Designing a minibinder against the phosphocarrier protein HPr

A histidine in a surface loop marks this site on HPr, a phosphocarrier protein from an Actinomycetota bacterium. Beside it, two helices present alanines, leucine and methionines, with lysines around the edge. The binder is a helical protein of 84 residues. All structures here are computed, and every verdict on binding comes from prediction rather than measurement.

Target: MTYTASVTVTDQLGLHARPAAQIAKLVKSAIEANPALVVTFKHTSGKQAQAKSALMLMALGAKSGESVEIQIEGTSDEAAAALVADIQGFLIE

Starting binder: SMEFVVRVIFKDVERLPEEEVRKALLFILRNQFGLPVNSPREGYRELMSRPESLSEEQEIVLEFVREFLEKVRRNRGSHGSSNQ

Backbone model:
């Protein structure tokens, strides 16, 4: 039911405005196609953010070199894995 | 690319509860920029006091803070304003 993956933030500025906006737009578009979709980022600090919100993603405080957990509900494992791959791509820059 | 980022995030300022936006902006100003401030307005004033040294990320966050402060003014001003 819940797909879980870990991604590493390698962007030197951490999970800053540009990657946060890219992730939020990706997730918002996916929710439009599948309203049951929920994507949640979890930070080791205990903070959480729905990935459809770029502001909340930035407020996680994830730094370069840290990993964040992504939990995806409401879709297939295959679709979830594809979302995680896209999200990872935004975090490498 | 700054225009893209600003457009995506302005919707968050509009849609999220005011207090959640305030907390997020304050956290970003303190944690990401190291500003010793207690409100988004103080953060805005601090960054604007040195405009020649703003990074692209700081400019983006300033747009968030500006939009947030305008929303707060609109919501509270319309409740407390008199027409003149």
């Amino acid at each position: 039911m819940t797909y879980t993956a870990s991604v590493t933030v390698t962007d030197q500025l951490g999970l800053h405005a540009r990657p946060a906006a890219q992730i939020a737009k990706l997730v918002k578009s996916a929710i439009e196609a599948n309203p049951a979709l929920v994507v949640t980022f979890k930070h080791t600090s205990g903070k959480q953010a729905q990935a459809k919100s770029a502001l909340m993603l930035m407020a996680l405080g994830a730094k370069s070199g840290e990993s964040v957990e992504i939990q995806i509900e409401g879709t297939s494992d295959e679709a979830a894995a594809a979302l995680v791959a896209d999200i990872q791509g935004f975090l490498i820059e | 690319s700054m225009e893209f980022v600003v457009r995506v995030i302005f919707k968050d300022v509009e849609r999220l509860p005011e207090e959640e936006v305030r907390k997020a902006l304050l956290f970003i100003l303190r944690n990401q920029f190291g500003l010793p401030v207690n409100s988004p307005r103080e953060g805005y004033r601090e960054l604007m006091s040195r405009p020649e040294s703003l990074s692209e990320e700081q400019e983006i966050v300033l747009e968030f803070v500006r939009e947030f402060l305008e929303k707060v003014r609109r919501n509270r001003g319309s409740h407390g304003s008199s027409n003149q």

Substitutions are always in the binder. Each design is made from, and compared with, the best design so far, initially the starting binder.

Design 1. Does binding rise after V21->K/E57->K? Prediction: no, it falls sharply. In the starting binder, V21 rests against target L55, while E57 hydrogen-bonds to target H16 and the backbone of A17. The variant has no reliable placement on HPr. Lysine plausibly suits neither a nonpolar contact nor a site that uses a hydrogen-bond acceptor.

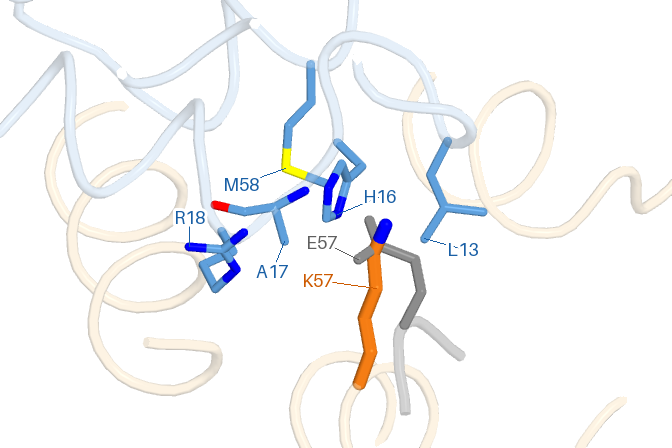
E57->K overlaid on the earlier pose near target H16, A17 and R18, with the old side chain gray, the new one orange and target residues blue. In every panel, a dashed line is a polar contact in that particular model; only those that persist from model to model count as bonds in the text.

Design 2. If K11->E/F27->S goes into the binder, is the complex more or less stable? Prediction: more stable. Binder K11 only grazes target K28, whereas E11 forms a salt bridge with it, and binder R15 no longer sits near that like charge. Binder S27 trades the ring's packing on target A59 and G61 for hydrogen bonds to K47 and the A59 backbone. Either change could explain the gain, and both carry forward.

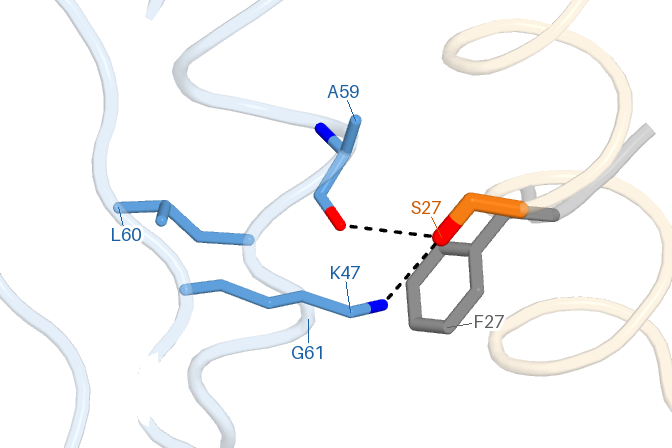
F27->S beside target K47, A59 and G61.

Design 3. May I ask whether E20->A/Q32->S is bad news for binding? Prediction: no, neither good nor bad. Binder position 20 has no lasting target contact before or after, and S32 gives up only a faint touch on target H16 and M58. These side chains appear to contribute little, and neither substitution is kept.

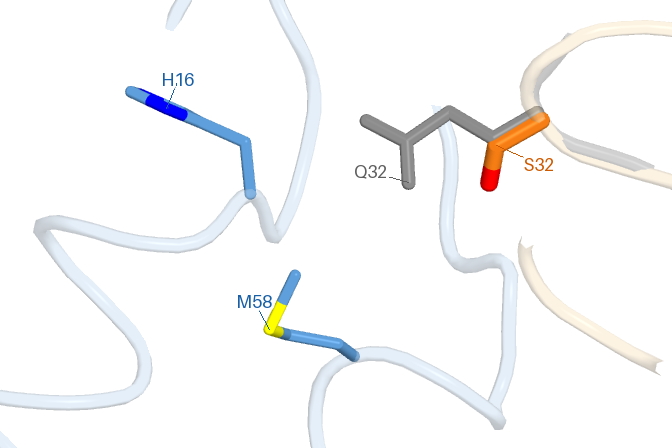
Q32->S near target H16 and M58.

Design 4. Would E11->L/I28->V be preferred for engaging the target? Prediction: no, design 2 binds better. Leucine at binder position 11 cannot form the salt bridge with target K28. The smaller binder V28 still packs against target M58, though binder I9 loses target L55. The missing charge pair is a likely cause, but it is not isolated.

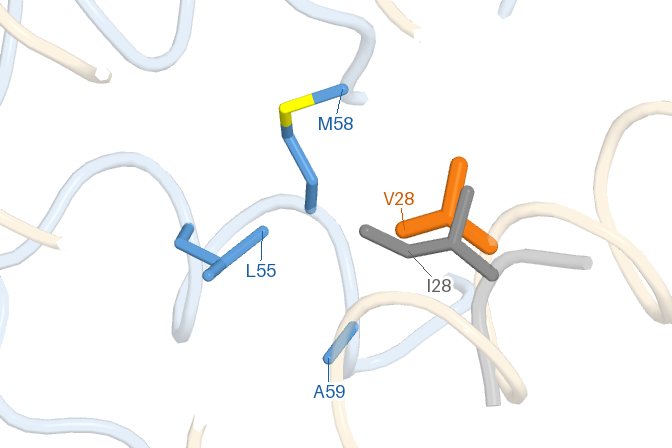
I28->V beside target L55, M58 and A59.

Design 5. Does binding rise after F4->E/L16->H/L25->F? Prediction: no, it drops steeply. Beforehand, binder F4 lies across target A21, Q22 and K25, binder L16 skims S53 and M56, and binder L25 meets L55. No dependable complex emerges afterward. Losing the ring at position 4 or crowding target L55 could be responsible.

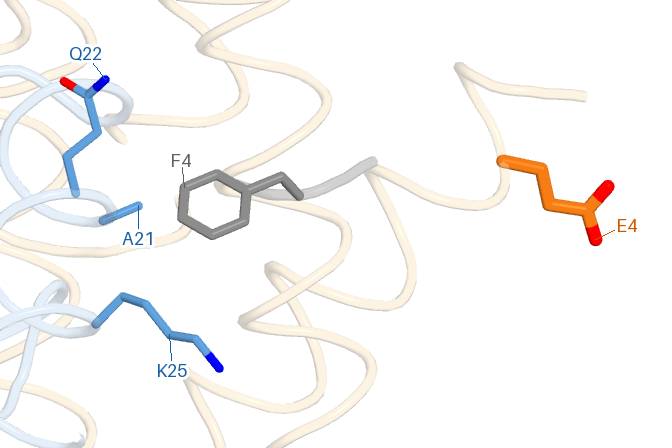
F4->E overlaid on the earlier pose near target A21, Q22 and K25.

Design 6. With F4->Y/E20->S, is the complex more or less stable? Prediction: much less stable. The binder's position on HPr becomes uncertain. Binder E20 has no regular contact and tolerates alanine in design 3, so suspicion falls on the hydroxyl added to F4, which may fit poorly against target A21, Q22 and K25. Serine could also weaken the binder's second helix.

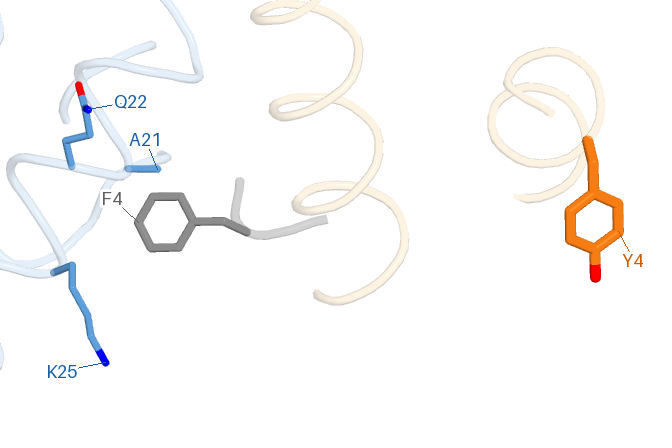
F4->Y overlaid on the earlier pose near target A21, Q22 and K25.

Design 7. Is E11->K/S27->N/Q32->E bad news for binding? Prediction: yes, very bad news. Binder E32 gains a salt bridge with target K63, but K11 loses the one with K28, and N27 keeps neither of serine's hydrogen bonds to target K47 and A59. The new charge pair apparently cannot pay for these losses.

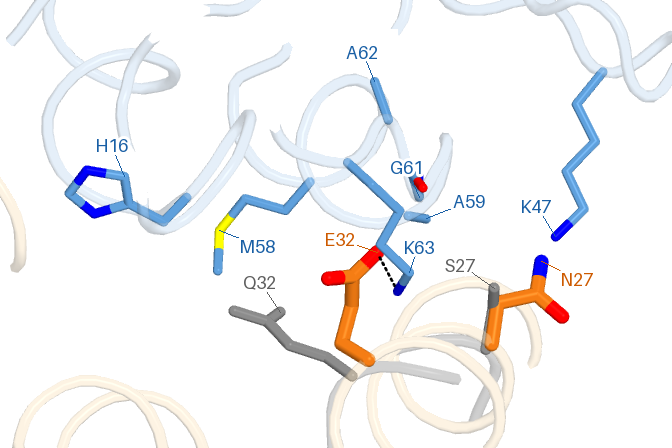
S27->N/Q32->E near target K47, A59 and K63.

Design 8. Would V5->P/D12->A/L25->K be preferred over design 2? Prediction: no, design 2 binds far better. The variant finds no convincing pose. Alanine cannot reproduce binder D12's hydrogen bonds to target S53 and the backbone of A54 and L55. Proline may distort the first helix where V5 meets target A17, R18 and A21, and binder K25 brings a charge toward target L55.

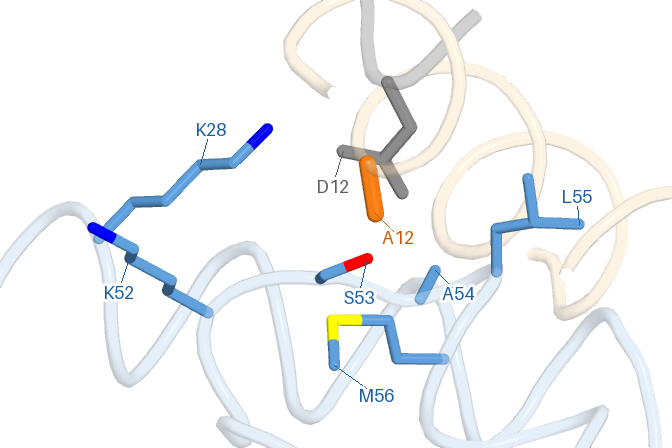
D12->A overlaid on the earlier pose near target S53, A54 and L55.

Design 9. Does binding rise after S27->L/Q32->L? Prediction: no, it falls. Binder L27 packs on target A59 but forfeits the hydrogen bonds to that residue and K47. Binder L32 scarcely reaches target M58. The added nonpolar bulk seems to gain too little contact to replace the polar bonds.

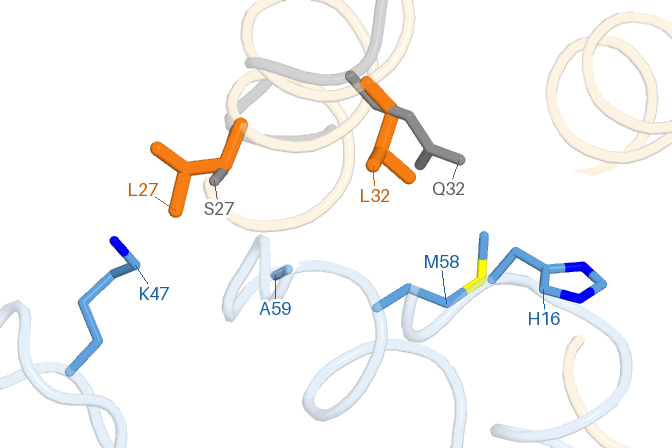
S27->L/Q32->L near target K47, M58 and A59.

Design 10. If E20->D/E57->D goes in, is the complex more or less stable? Prediction: much less stable. Binder D20 just brushes target M56. Binder D57 hydrogen-bonds to target H16 but loses glutamate's packing and backbone bond at A17, and the binder's contacts with target Q22, R18 and K47 suffer too. Aspartate keeps the charge but, one carbon shorter, probably lacks the reach.

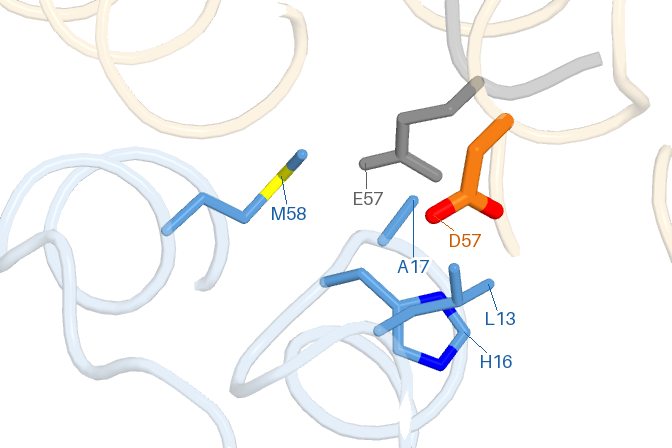
E57->D beside target H16 and A17.

Design 11. Is E57->Y/F64->Y bad news for binding? Prediction: yes, binding is much weaker. Binder Y57 packs against target M58 in place of H16 and A17, while Y64 picks up target L55. Binder V5 and I9 also lose contacts. The new aromatic packing appears a poor exchange for the bond to the target's A17 backbone.

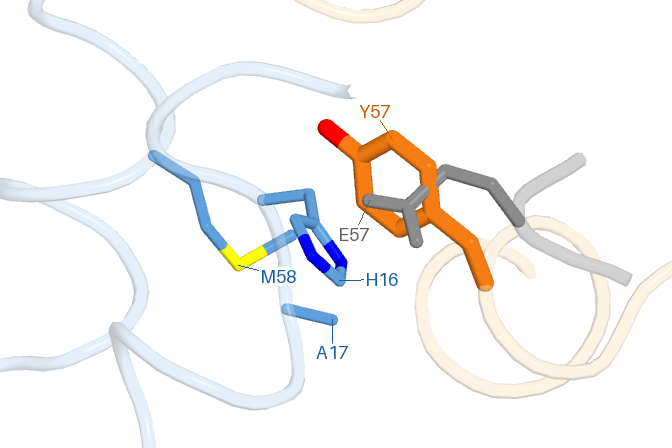
E57->Y near target H16, A17 and M58.

Design 12. Would S27->F/E70->R be preferred over design 2? Prediction: yes, it binds better. The restored binder F27 replaces serine's hydrogen bonds with packing across target K47, A59 and G61, a broader patch than leucine covers. Binder position 70 makes no stable contact either way, though a charge effect is possible. Both substitutions carry forward. The result suggests that design 2 owes its gain to E11.

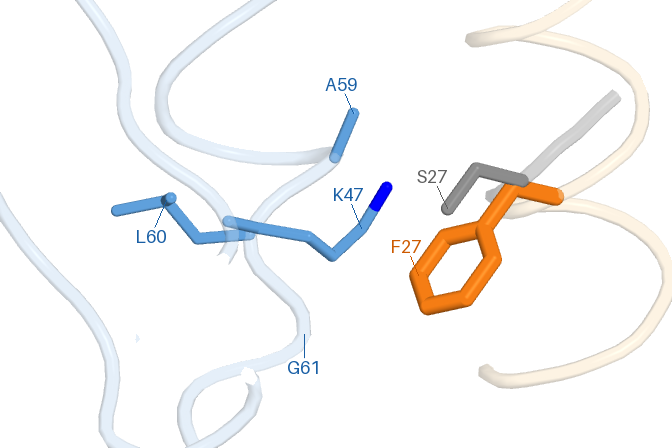
S27->F beside target K47, A59 and G61.

Design 13. Does binding rise after V8->E/F64->L/F68->Y? Prediction: yes, it rises. Binder E8 keeps valine's packing on target A21, extends it to K25 and joins E11 in pairing with K28. Binder L64 gives up target L55 and M58, and position 68 stays off the interface. Binder I9 gains target A17 and L55, and F27 gains L60. The second salt bridge is a plausible explanation, though all three substitutions arrive and carry forward together.

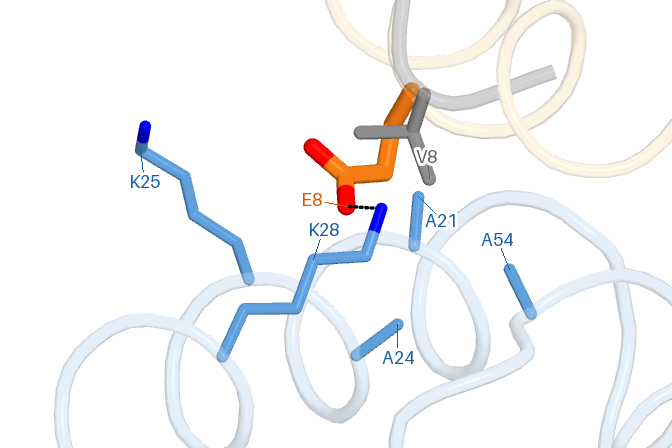
V8->E beside target A21, K25 and K28.

Design 14. With D12->V/E57->K, is the complex more or less stable? Prediction: far less stable. No trustworthy pose remains. Valine cannot accept binder D12's hydrogen bonds from target S53, A54 and L55, and lysine reverses the charge facing target H16 and A17. Removing two polar anchors at once probably explains the collapse.

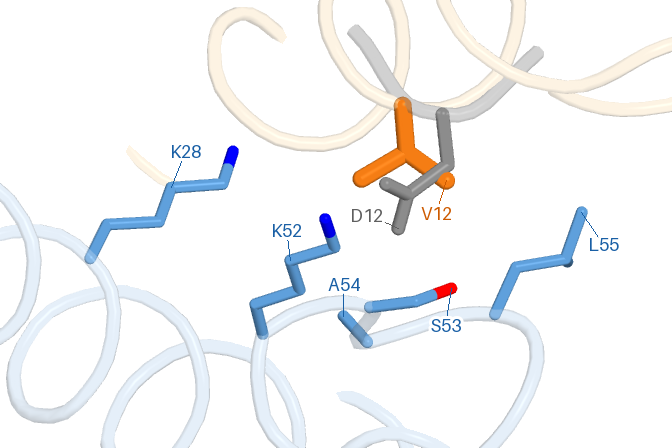
D12->V overlaid on the earlier pose near target S53, A54 and L55.

Design 15. May I ask whether E57->D/V61->I is bad news for binding? Prediction: yes, the loss is large. Binder D57 loses its hydrogen bonds and hardly reaches target H16 and A17. Binder I61 packs on target A17 and M58, where valine only grazes M58, but the pose shifts and binder F4 loses all three of its partners. The shorter acid, the added bulk or both may displace the binder.

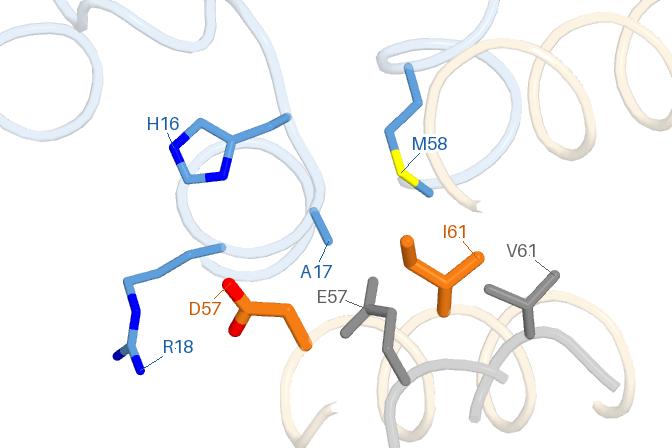
E57->D/V61->I near target H16, A17 and M58, with the old binder overlaid on the new pose.

Design 16. Would L16->P/E57->D be preferred over design 13? Prediction: no, design 13 binds far better. Proline in the binder's loop gives up leucine's packing on target M56, and binder D12 loses its hydrogen bond to target S53. Binder D57 holds target H16 but again misses A17. That repeated loss points to side-chain length, though proline may add its own cost.

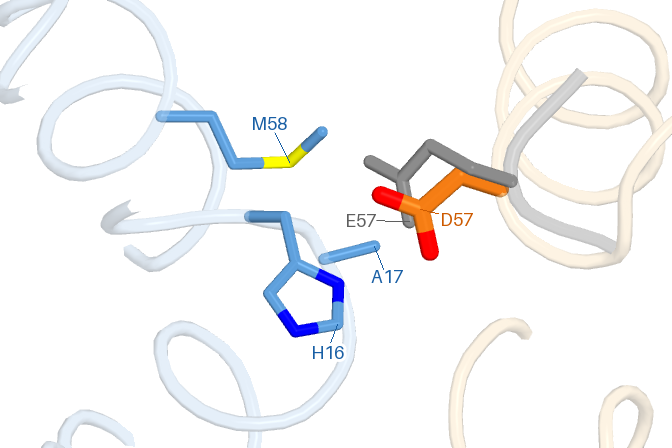
E57->D beside target H16, A17 and M58.

Design 17. Does binding rise after E8->N/E57->Q? Prediction: no, it falls. Binder N8 retains target A21 but loses K25 and the salt bridge to K28. Binder Q57 keeps the bond to the target's A17 backbone but not the one to H16. Glutamine preserves glutamate's length, which may explain why the decline is milder than in the designs with aspartate.

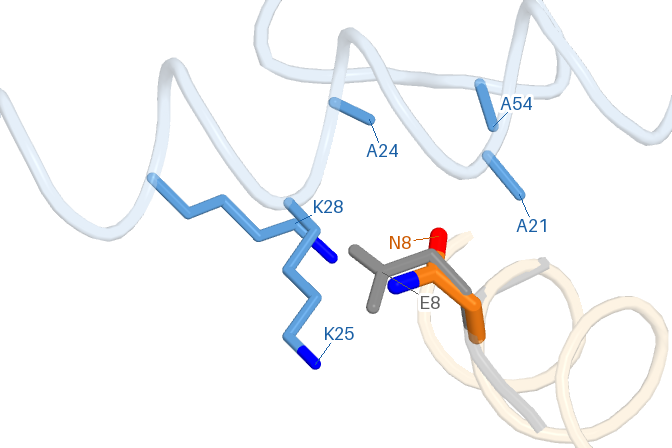
E8->N beside target A21, K25 and K28.

The best overall is design 13, predicted to bind far better than the starting binder, with a confidently modelled interface. Its net substitutions are V8->E/K11->E/F64->L/F68->Y/E70->R.

Final binder: SMEFVVREIFEDVERLPEEEVRKALLFILRNQFGLPVNSPREGYRELMSRPESLSEEQEIVLELVREYLRKVRRNRGSHGSSNQ

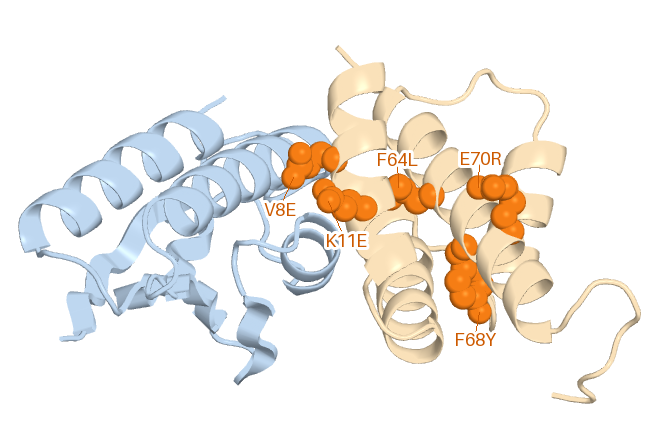
The whole final complex, with the target pale blue, the binder pale orange and side chains that differ from the start as orange spheres.

The predictions favor acidic side chains at four binder positions: E57 reaching both target H16 and the A17 backbone, D12 bonding to target S53, A54 and L55, and E8 and E11 pairing with target K28. At the edges, binder E56 pairs with target R18, and binder N31 hydrogen-bonds to K63.

They also favor nonpolar packing around these anchors. Binder F4 covers target A21, Q22 and K25, and binder F27 covers K47 and A59 through G61. Aliphatic binder residues fill the rest: V5, I9 and I60 on target A17, I9, V21 and A24 on L55, L16 on M56, and I28 on M58.

The predictions disfavor shortening, neutralizing or reversing the charge of binder E57, removing D12 or the acids facing target K28, replacing F4, and putting proline or lysine at nonpolar contacts. Since every design combines substitutions, each of these preferences remains an inference.